Target, acylphosphatase from Roseobacteraceae (possibly one domain of the full protein): MTRPIATEARIRGRVQGVAFRAWTQAQAEKQELRGWVTNNPDGSVSALFVGPKAIVDDMVAQLWGGPGAAVVEDVAAREVDIPAELPEVFMILR
Starting binder, an antibody Fv, heavy then light chain: VH: EVQLVESGGGLVQPGGSLRLSCAASGFTISSYMMHWVRQAPGKGLEWVAYIYLNLGFKSYADSVKGRFTISADTSKNTAYLQMNSLRAEDTAVYYCARNGWTLDHYDVYWGQGTLVTVSS VL: DIQMTQSPSSLSASVGDRVTITCRASQSVYDDLAWYQQKPGKAPKLLIYSASNLQSGVPSRFSGSRSGTDFTLTISSLQPEDFATYYCQQEYYDTPTFGQGTKVEIK

This is the structural model for those sequences.
């Protein structure tokens, strides 16, 4: 039987100041995923995606493209435990 | 002890409706993925639908989309399968199943099944 | 929905035989495939998950493997209690489809 997964991703490159978080939120909402995205102090972006396994993997694959102004150099992803509590909508965290 | 008990099966005419229940004990259904799987007489297993209530995920097999609705009631710890516009090919034993995953364990628990017969 | 095609549809074998059942996915499901055993009148029993992981309490004569989209269940030395129908199921997509089944019968 299938199961939902949680995948944490770290995106490196020219990914801040290029609407990357807004683009990520929009894509995750279209695919009905839960989770969040945030800018890191080192210039990278971190995200968590929670949902059906195939849909989460597709979302992570899309991160390599990003919005038009982004230049994605790396996407590092790992499966994590599904959090006990999640935002009801996909959120940008500050 | 984990237990799943299906009920609500029976004889129904084509075009009719039926609601199946899966009463769960030994765990909270909202924290697990609840599935319906059916098996026509003498045939193989067919996955039908799942619900993961805590995160609001549902999915349906193409053969039942638009006709069947999976739901759950946490106050009764029960999952449901509402079956509408029934066809002869929906005749089967319907199982409910719970799957759960932790880093150390993967388990699937099954009920005993309930028979649905769709016949004129 | 992903099609899962099992081979053979049935087979006859003797106690002690090595039995191999294959399952092919119509597209990649990675390692996310389970094998189930079902005896008449009973609910299915999980044997293998994630292509090759043996479920707790399942005898070590059962094993699973993957090559691309092809998956294999092997019973190294068939026992009397192993005469049953075996199903693969892909666990990757949110429509986790079963194969059509393989009936293993006594010769």
């Amino acid at each position: 039987m299938t199961r939902p997964i949680a995948t944490e991703a770290r995106i490196r490159g020219r990914v801040q100041g290029v609407a990357f978080r807004a683009w990520t939120q929009a894509q995750a909402e279209k695919q009905e995923l839960r989770g969040w995205v945030t800018n890191n102090p080192d210039g990278s972006v971190s995200a968590l995606f929670v949902g059906p396994k195939a849909i989460v993997d597709d979302m992570v694959a899309q991160l390599w493209g990003g919005p038009g102004a982004a230049v994605v150099e790396d996407v590092a992803a790992r499966e994590v435990d599904i959090p006990a509590e999640l935002p009801e909508v996909f959120m940008i965290l500050r | 002890e984990v237990q799943l008990v299906e009920s609500g099966g029976g004889l129904v005419q084509p075009g009719g409706s039926l609601r199946l229940s899966c009463a769960a004990s030994g765990f909270t259904i909202s924290s697990y993925m609840m599935h319906w799987v059916r098996q026509a007489p003498g045939k193989g297993l067919e996955w039908v639908a799942y619900i993961y209530l805590n995160l609001g995920f549902k999915s349906y097999a193409d053969s039942v989309k638009g006709r069947f609705t999976i739901s759950a009631d946490t106050s009764k710890n029960t999952a449901y399968l509402q079956m509408n516009s029934l066809r002869a090919e929906d005749t089967a034993v319907y199982y409910c199943a719970r799957n759960g995953w932790t880093l150390d364990h993967y388990d699937v628990y099954w009920g005993q099944g309930t028979l649905v017969t769709v016949s004129s | 929905d992903i099609q899962m095609t099992q081979s053979p549809s049935s087979l006859s074998a003797s106690v002690g035989d090595r039995v191999t059942i294959t399952c092919r996915a119509s597209q990649s499901v990675y390692d996310d495939l389970a094998w189930y055993q079902q005896k008449p009148g009973k609910a299915p029993k999980l044997l293998i998950y994630s292509a090759s992981n043996l479920q707790s309490g399942v005898p070590s004569r059962f094993s699973g493997s993957r090559s691309g989209t092809d998956f294999t269940l092997t019973i190294s030395s068939l026992q009397p209690e192993d005469f049953a129908t075996y199903y693969c199921q892909q666990e990757y997509y949110d429509t986790p489809t079963f194969g059509q089944g393989t009936k293993v019968e006594i010769k």

Acylphosphatases are small enzymes that hydrolyse acyl phosphates. Every structure and every binding outcome below is a product of computation; none has been measured. The prefixes H: and L: mark binder residues, target residues are called such, and numbering runs sequentially along each chain.

The starting Fv sits over the target's N-terminus. Target Met1 lies between the chains, near H:His35, H:Val37, H:Val108 and H:Trp110, while the side chains of H:Asn99, H:Tyr106, L:Tyr36, L:Gln89 and L:Glu91 hydrogen-bond to its backbone. H:Met33, H:Tyr50, H:Tyr52 and H:Trp101 cover target Thr2, Arg3 and Pro4. H:Phe57 reaches the strand and loop at target Val50 to Pro52, and the light chain covers target Lys53, Ala54 and Asp57. This Fv is the first template.

**Design 1: H:p.Tyr106Val + L:p.Asp32Gln + L:p.Tyr93His**

In the template, the H:Tyr106 side chain hydrogen-bonds to the backbone of target Met1. L:Asp32 forms a salt bridge with target Lys53, and L:Tyr93 lies against target Ala54 while its backbone hydrogen-bonds to target Thr2. The triple mutation is expected to weaken binding severely, so the template stays. The model finds no placement it trusts, so there are no new contacts to read. Neutral glutamine cannot keep the salt bridge, which probably contributes, but the three mutations cannot be separated.

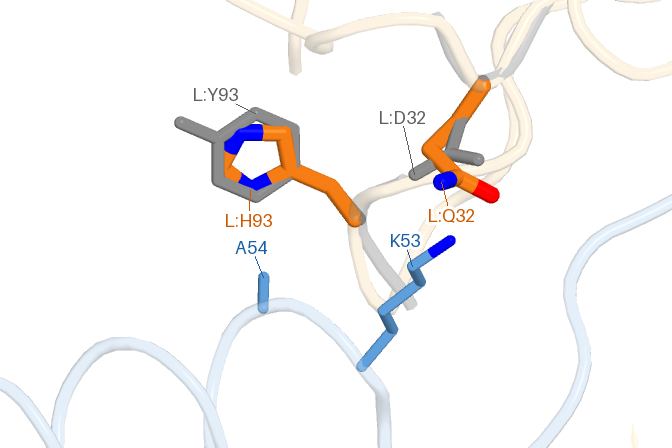
L:p.Asp32Gln and L:p.Tyr93His near target Lys53 and Ala54, laid onto the earlier pose, with old side chains gray, new ones orange and target residues blue. Only one of the repeated predictions is pictured each time, with dashes for its possible hydrogen bonds; the text goes by what most predictions agree on, which may be fewer bonds.

**Design 2: H:p.Phe57Tyr**

H:Phe57, in CDR-H2, lies against target Pro4, Val50, Gly51 and Pro52. Once tyrosine replaces it, the binder is predicted to grip the target more tightly than the template does, and H:Tyr57 is carried forward. The new side chain hydrogen-bonds to the backbone of target Glu32 and Val50 and still covers Gly51 and Pro52. Elsewhere, H:Val37 loses its packing with target Met1, and H:Asn99 its hydrogen bond to that residue's backbone. The likely gain is polar: tyrosine keeps the aromatic ring and adds a hydroxyl.

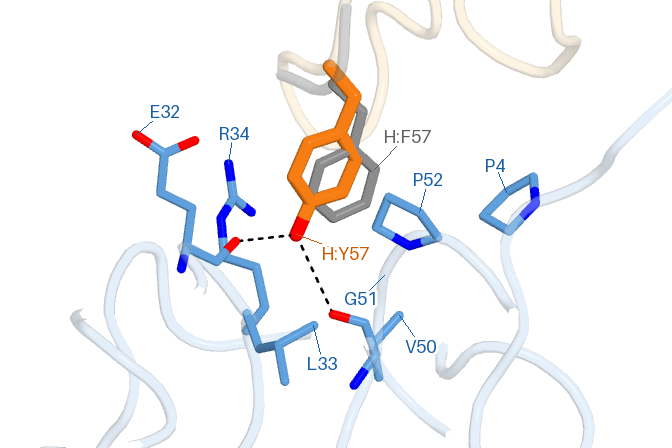
H:p.Phe57Tyr beside target Glu32, Val50, Gly51 and Pro52.

**Design 3: H:p.Tyr52Phe**

H:Tyr52, also in CDR-H2, sits against target Pro4. The mutation removes only its hydroxyl. With phenylalanine installed, the binder is predicted to prove far inferior, and the template is kept. The model no longer settles on a dependable pose. The recorded contact is packing, which phenylalanine could in principle supply too, so the contacts do not explain so large a loss.

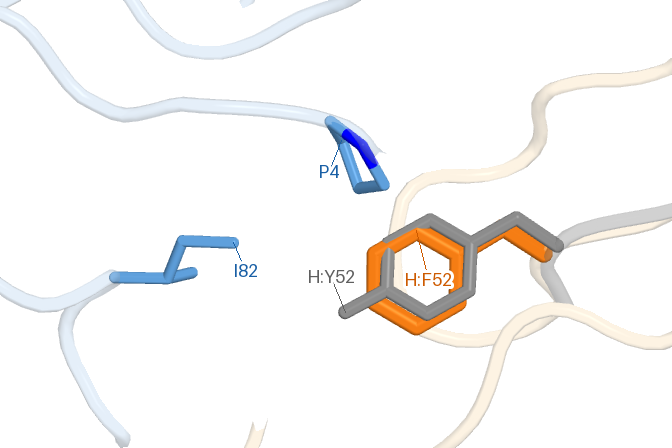
H:p.Tyr52Phe beside target Pro4 and Ile82.

**Design 4: H:p.Leu55Trp + H:p.Tyr57Val + L:p.Gln89Val**

H:Leu55 rests against target Val50, and its backbone hydrogen-bonds to target Arg34. H:Tyr57 makes the contacts gained in design 2. L:Gln89, in CDR-L3, packs with target Met1 and hydrogen-bonds to its backbone. These three mutations alter the binder together, and its grip on the target is predicted to be greatly loosened; the template stays. No reliable complex emerges. Valine at H:57 and L:89 cannot make the side-chain hydrogen bonds found there before, a plausible part of the loss, though no single mutation can be blamed.

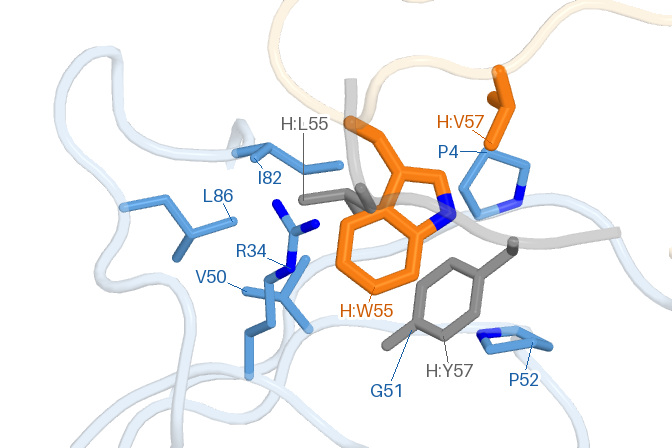
H:p.Leu55Trp and H:p.Tyr57Val near target Arg34, Val50, Gly51 and Pro52.

**Design 5: H:p.Tyr50His + H:p.Tyr57Phe + L:p.Tyr92Leu**

H:Tyr50 packs with target Thr2. H:p.Tyr57Phe restores the starting residue and gives up the hydrogen bonds to target Glu32 and Val50. L:Tyr92 covers target Lys53, Ala54 and Asp57, and its side chain hydrogen-bonds to Asp57. This variant may well bind the target much less tightly than the template, by prediction, and is not carried forward. Again the modelled complex is too uncertain to read. Apolar leucine cannot replace the hydrogen bond to Asp57, which may contribute, but the mutations arrive together.

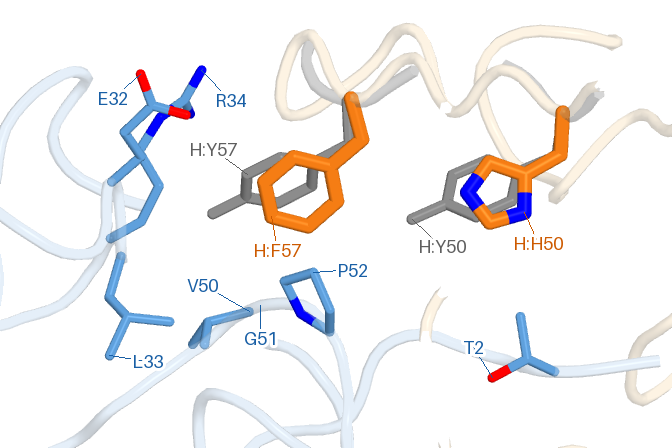
H:p.Tyr57Phe and H:p.Tyr50His near target Thr2, Glu32, Val50 and Pro52, laid onto the earlier pose.

**Design 6: H:p.Met33Val**

H:Met33, in CDR-H1, lies against target Thr2, Arg3 and Pro4. Binding-wise, the valine variant is predicted to be badly impaired, and the template stays. The model offers no pose firm enough to show what valine does. Valine is smaller and has less surface for packing, which may matter beside the present neighbours, but that alone hardly accounts for the size of the fall.

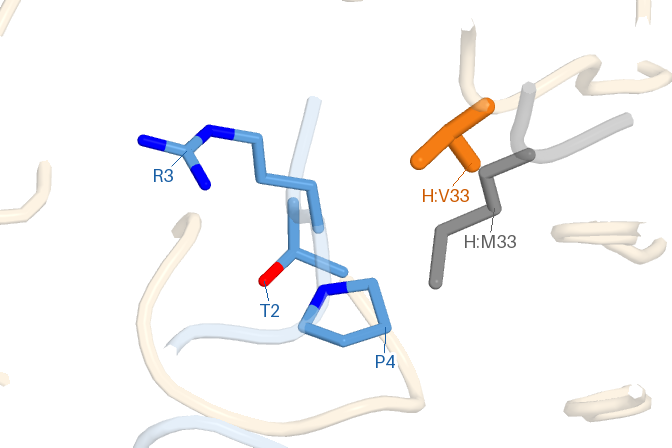
H:p.Met33Val beside target Thr2, Arg3 and Pro4.

**Design 7: H:p.Gly100Thr**

H:Gly100, in CDR-H3, has no lasting contact with the target. The mutation is expected to leave binding about as it is, and the template is retained. Threonine makes no lasting contact either. The likely reason is simply that this side chain does not take part in the interface.

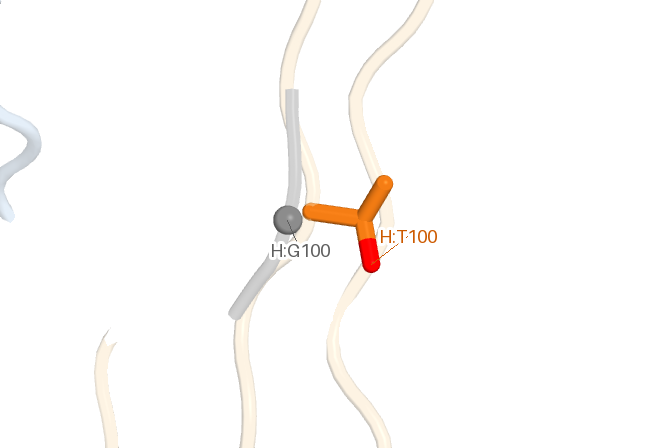
H:p.Gly100Thr, with no target residue close enough to be drawn.

**Design 8: H:p.Gly56Ala + L:p.Tyr92Trp + L:p.Pro96Tyr**

H:Gly56 only grazes target Arg34. L:Tyr92 covers target Lys53, Ala54 and Asp57 and hydrogen-bonds to Asp57, while L:Pro96 packs with target Thr2. Once all three are changed, the binder is predicted to grip the target far more loosely than the template does, so the template stands. The pose cannot be trusted in detail. Each new side chain is larger than the old one, so crowding is a possible cause, but this design does not show where.

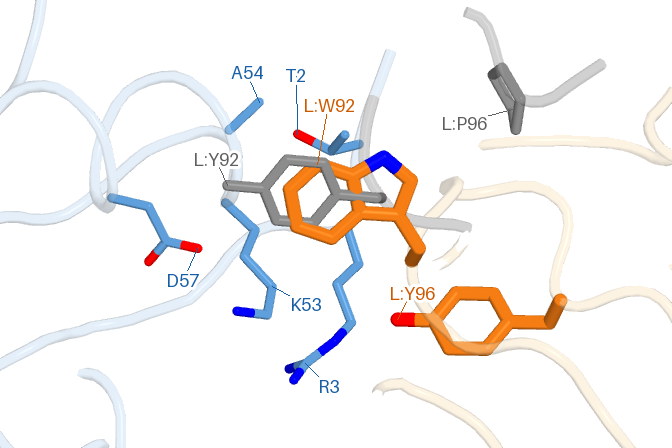
L:p.Tyr92Trp and L:p.Pro96Tyr near target Thr2, Lys53, Ala54 and Asp57.

**Design 9: L:p.Asp94Gly**

L:Asp94, in CDR-L3, rests against target Pro52. With glycine installed, the binder is predicted to prove much inferior, and the template is kept. The model does not place the variant with any assurance. Glycine has no side chain with which to cover Pro52, a likely part of the cost, though losing one contact seems too little to explain all of it.

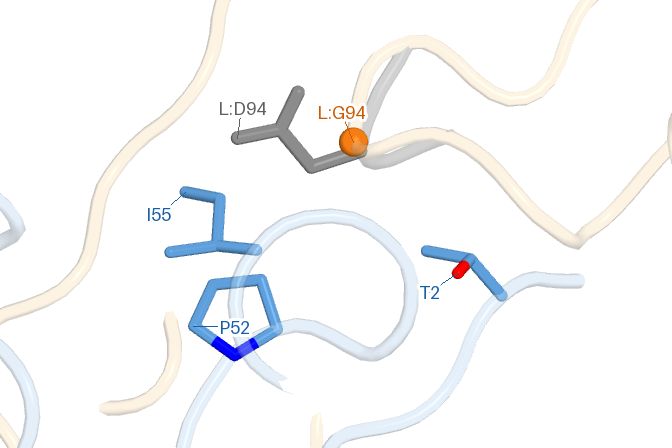
L:p.Asp94Gly near target Thr2, Pro52 and Ile55, laid onto the earlier pose.

**Design 10: H:p.Met33Glu**

H:Met33 is still the template residue, packed with target Thr2, Arg3 and Pro4. The binder is altered by the glutamate mutation, and its grip on the target is predicted to be greatly loosened. The template stays, and no trustworthy pose shows where glutamate goes. It probably suits a packing position poorly because it is charged; the nearby positive charge of target Arg3 does not rescue it in the prediction.

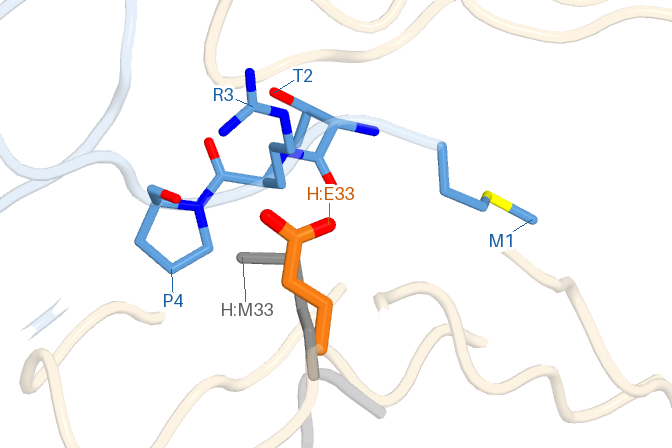
H:p.Met33Glu near target Met1, Thr2, Arg3 and Pro4, laid onto the earlier pose.

**Design 11: H:p.Met33Val + H:p.Tyr57Phe + H:p.Gly100Thr**

This design combines the valine of design 6, the threonine of design 7 and the starting phenylalanine at H:57. The template residues are H:Met33, against target Thr2, Arg3 and Pro4; H:Tyr57, hydrogen-bonded to the backbone of target Glu32 and Val50; and H:Gly100, without lasting contact. The triple variant may well bind the target more tightly than the template, by prediction, and all three mutations are carried forward.

H:Val33 now touches only target Arg3. H:Phe57 loses the hydrogen bonds but covers target Pro4, Val50, Gly51 and Pro52, and H:Thr100 remains without lasting contact. The H:His35 side chain gains a hydrogen bond to the backbone of target Thr2, while H:Leu55 loses packing with Val50 and H:Trp101 with Pro4. Smaller valine may suit this combination, but no variant isolates the source of the gain.

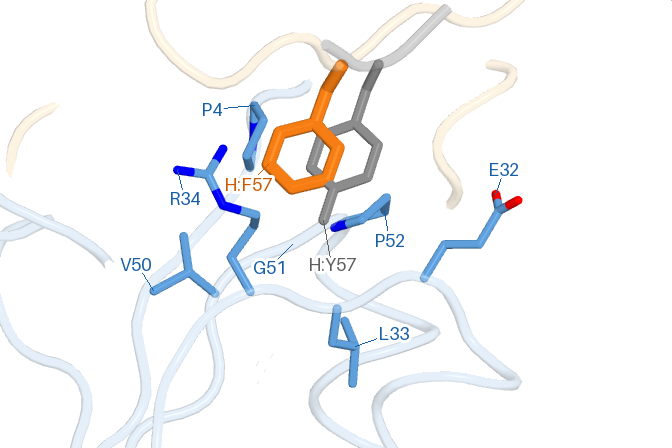
H:p.Tyr57Phe beside target Pro4, Val50, Gly51 and Pro52.

**Design 12: H:p.Trp101Met**

H:Trp101, in CDR-H3, packs with target Arg3. Binding-wise, the methionine variant is predicted to be improved, and it becomes the template. H:Met101 keeps target Arg3 and adds target Ile82. H:Tyr50 also reaches Pro4, and L:Glu91 packs with Thr2 while its backbone hydrogen-bonds to Lys53; H:Leu55 loses Ile82. Methionine's apolar side chain plausibly suits Ile82.

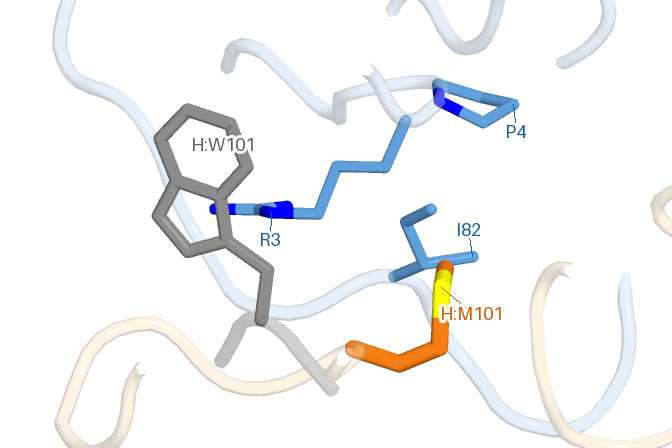
H:p.Trp101Met beside target Arg3, Pro4 and Ile82, with the old binder laid onto the new pose.

**Design 13: H:p.Tyr106Gln**

In the current template, H:Tyr106 no longer has a lasting target contact. Glutamine there is expected to leave binding much as it is, and the template is retained. The new side chain lightly brushes target Arg3, while H:Tyr50 loses Pro4 and H:Met101 loses Arg3. The near-neutral result fits a position that contributes little directly.

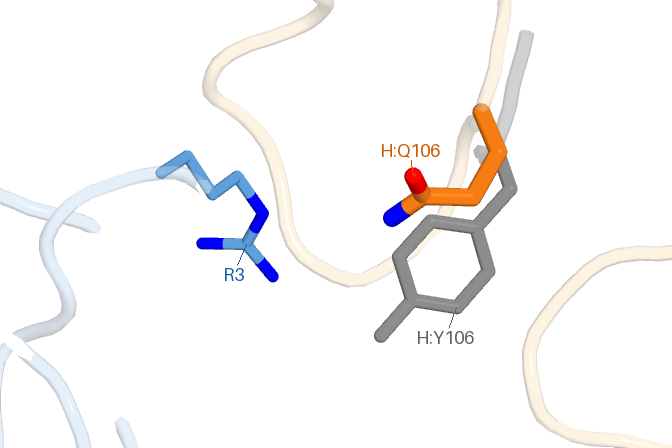
H:p.Tyr106Gln near target Arg3.

**Design 14: H:p.Thr102Asp + H:p.Tyr106Asp + L:p.Tyr92Leu**

H:Thr102 makes only marginal contact with target Arg3 and Asp81, and H:Tyr106 makes none that lasts. L:Tyr92 still covers target Lys53, Ala54 and Asp57 and hydrogen-bonds to Asp57. Once these mutations are made, the binder is predicted to grip the target far more loosely than the template does, which therefore stays.

H:Asp102 just grazes Arg3, and H:Asp106 has no lasting contact. L:Leu92 keeps Ala54, with a backbone-to-backbone hydrogen bond, but loses Lys53 and Asp57. L:Asp32 gains packing with Lys53, and the L:Tyr93 backbone a hydrogen bond to Thr2. Lost are the H:Asn99 side-chain hydrogen bond to the Thr2 backbone, the H:Leu103 backbone hydrogen bond to Asp81, and L:Glu91 packing with Thr2. Leucine's inability to hydrogen-bond to Asp57 probably hurts, but its share is unknown.

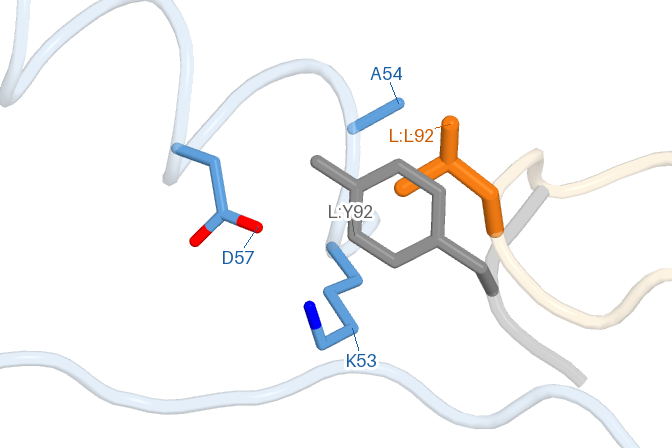
L:p.Tyr92Leu beside target Lys53, Ala54 and Asp57.

**Design 15: H:p.Tyr52Phe**

The mutation of design 3 returns on a different template, where H:Tyr52 packs with target Pro4 and Ile82. With phenylalanine installed, the binder is predicted to prove roughly equivalent, and the template is kept. H:Phe52 holds Ile82 but loses Pro4. The aromatic ring probably supplies most of what is needed here; why the same change costs so much in design 3 remains unexplained.

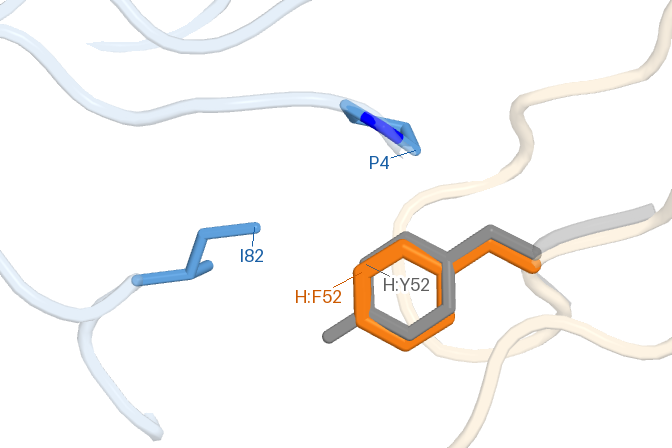
H:p.Tyr52Phe beside target Pro4 and Ile82.

**Design 16: L:p.Tyr92Trp**

L:Tyr92 covers target Lys53, Ala54 and Asp57, with a side-chain hydrogen bond to Asp57. The binder is altered by tryptophan alone, and its grip on the target is predicted to be greatly loosened, so the template stands. No pose is reliable enough to describe. Tryptophan's larger size may be poorly tolerated here, which would also fit design 8.

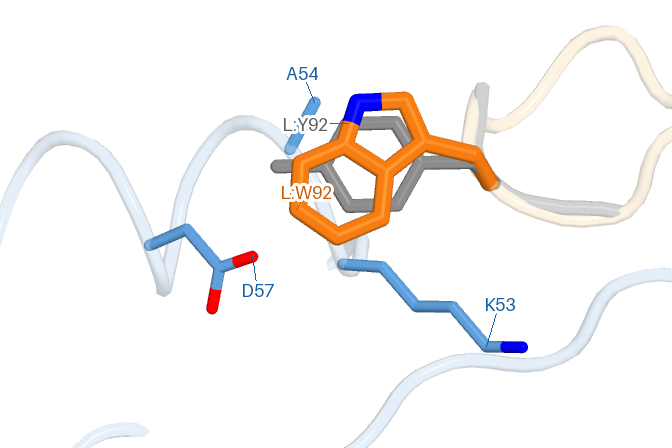
L:p.Tyr92Trp near target Lys53, Ala54 and Asp57, laid onto the earlier pose.

**The best design and what the target wants**

The best design overall is design 12, predicted to bind far better than the starting Fv. It differs from the start by H:p.Met33Val + H:p.Gly100Thr + H:p.Trp101Met; H:57 is phenylalanine again.

Best binder, heavy then light chain: VH: EVQLVESGGGLVQPGGSLRLSCAASGFTISSYVMHWVRQAPGKGLEWVAYIYLNLGFKSYADSVKGRFTISADTSKNTAYLQMNSLRAEDTAVYYCARNTMTLDHYDVYWGQGTLVTVSS VL: DIQMTQSPSSLSASVGDRVTITCRASQSVYDDLAWYQQKPGKAPKLLIYSASNLQSGVPSRFSGSRSGTDFTLTISSLQPEDFATYYCQQEYYDTPTFGQGTKVEIK

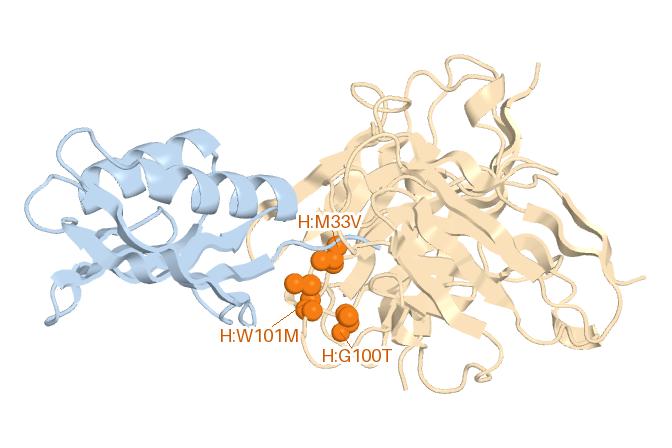
The whole final complex, with the target pale blue, the binder pale orange and the side chains that differ from the start shown as orange spheres.

The predictions favor a binder that encloses the target's N-terminus. Around target Met1, that means apolar packing from H:Val37, H:Val108 and H:Trp110, with polar side chains at H:Asn99, L:Tyr36, L:Gln89 and L:Glu91 to hydrogen-bond to its backbone. Most of these residues are never changed, so their importance is read from contacts; L:Gln89 changes only within a failed group.

L:Tyr92 is the clearest residue to keep: tryptophan alone is predicted to be very costly, and leucine appears only in losing combinations. L:Asp94 also merits keeping, since glycine alone fares badly. An acid at L:32 suits target Lys53, though its replacement is tested only in company.

On the heavy chain, an aromatic residue at H:57 suits the surface from target Val50 to Pro52. Tyrosine and phenylalanine both appear in improved designs, so the better choice seems to depend on the surroundings. H:52 also favors an aromatic ring, with tyrosine the safer choice. Methionine at H:101 suits target Arg3 and Ile82. At H:33, glutamate is best avoided, and valine is favored only alongside H:Phe57 and H:Thr100. H:100 and H:106 look more permissive, as threonine and glutamine respectively leave predicted binding about unchanged when tested alone.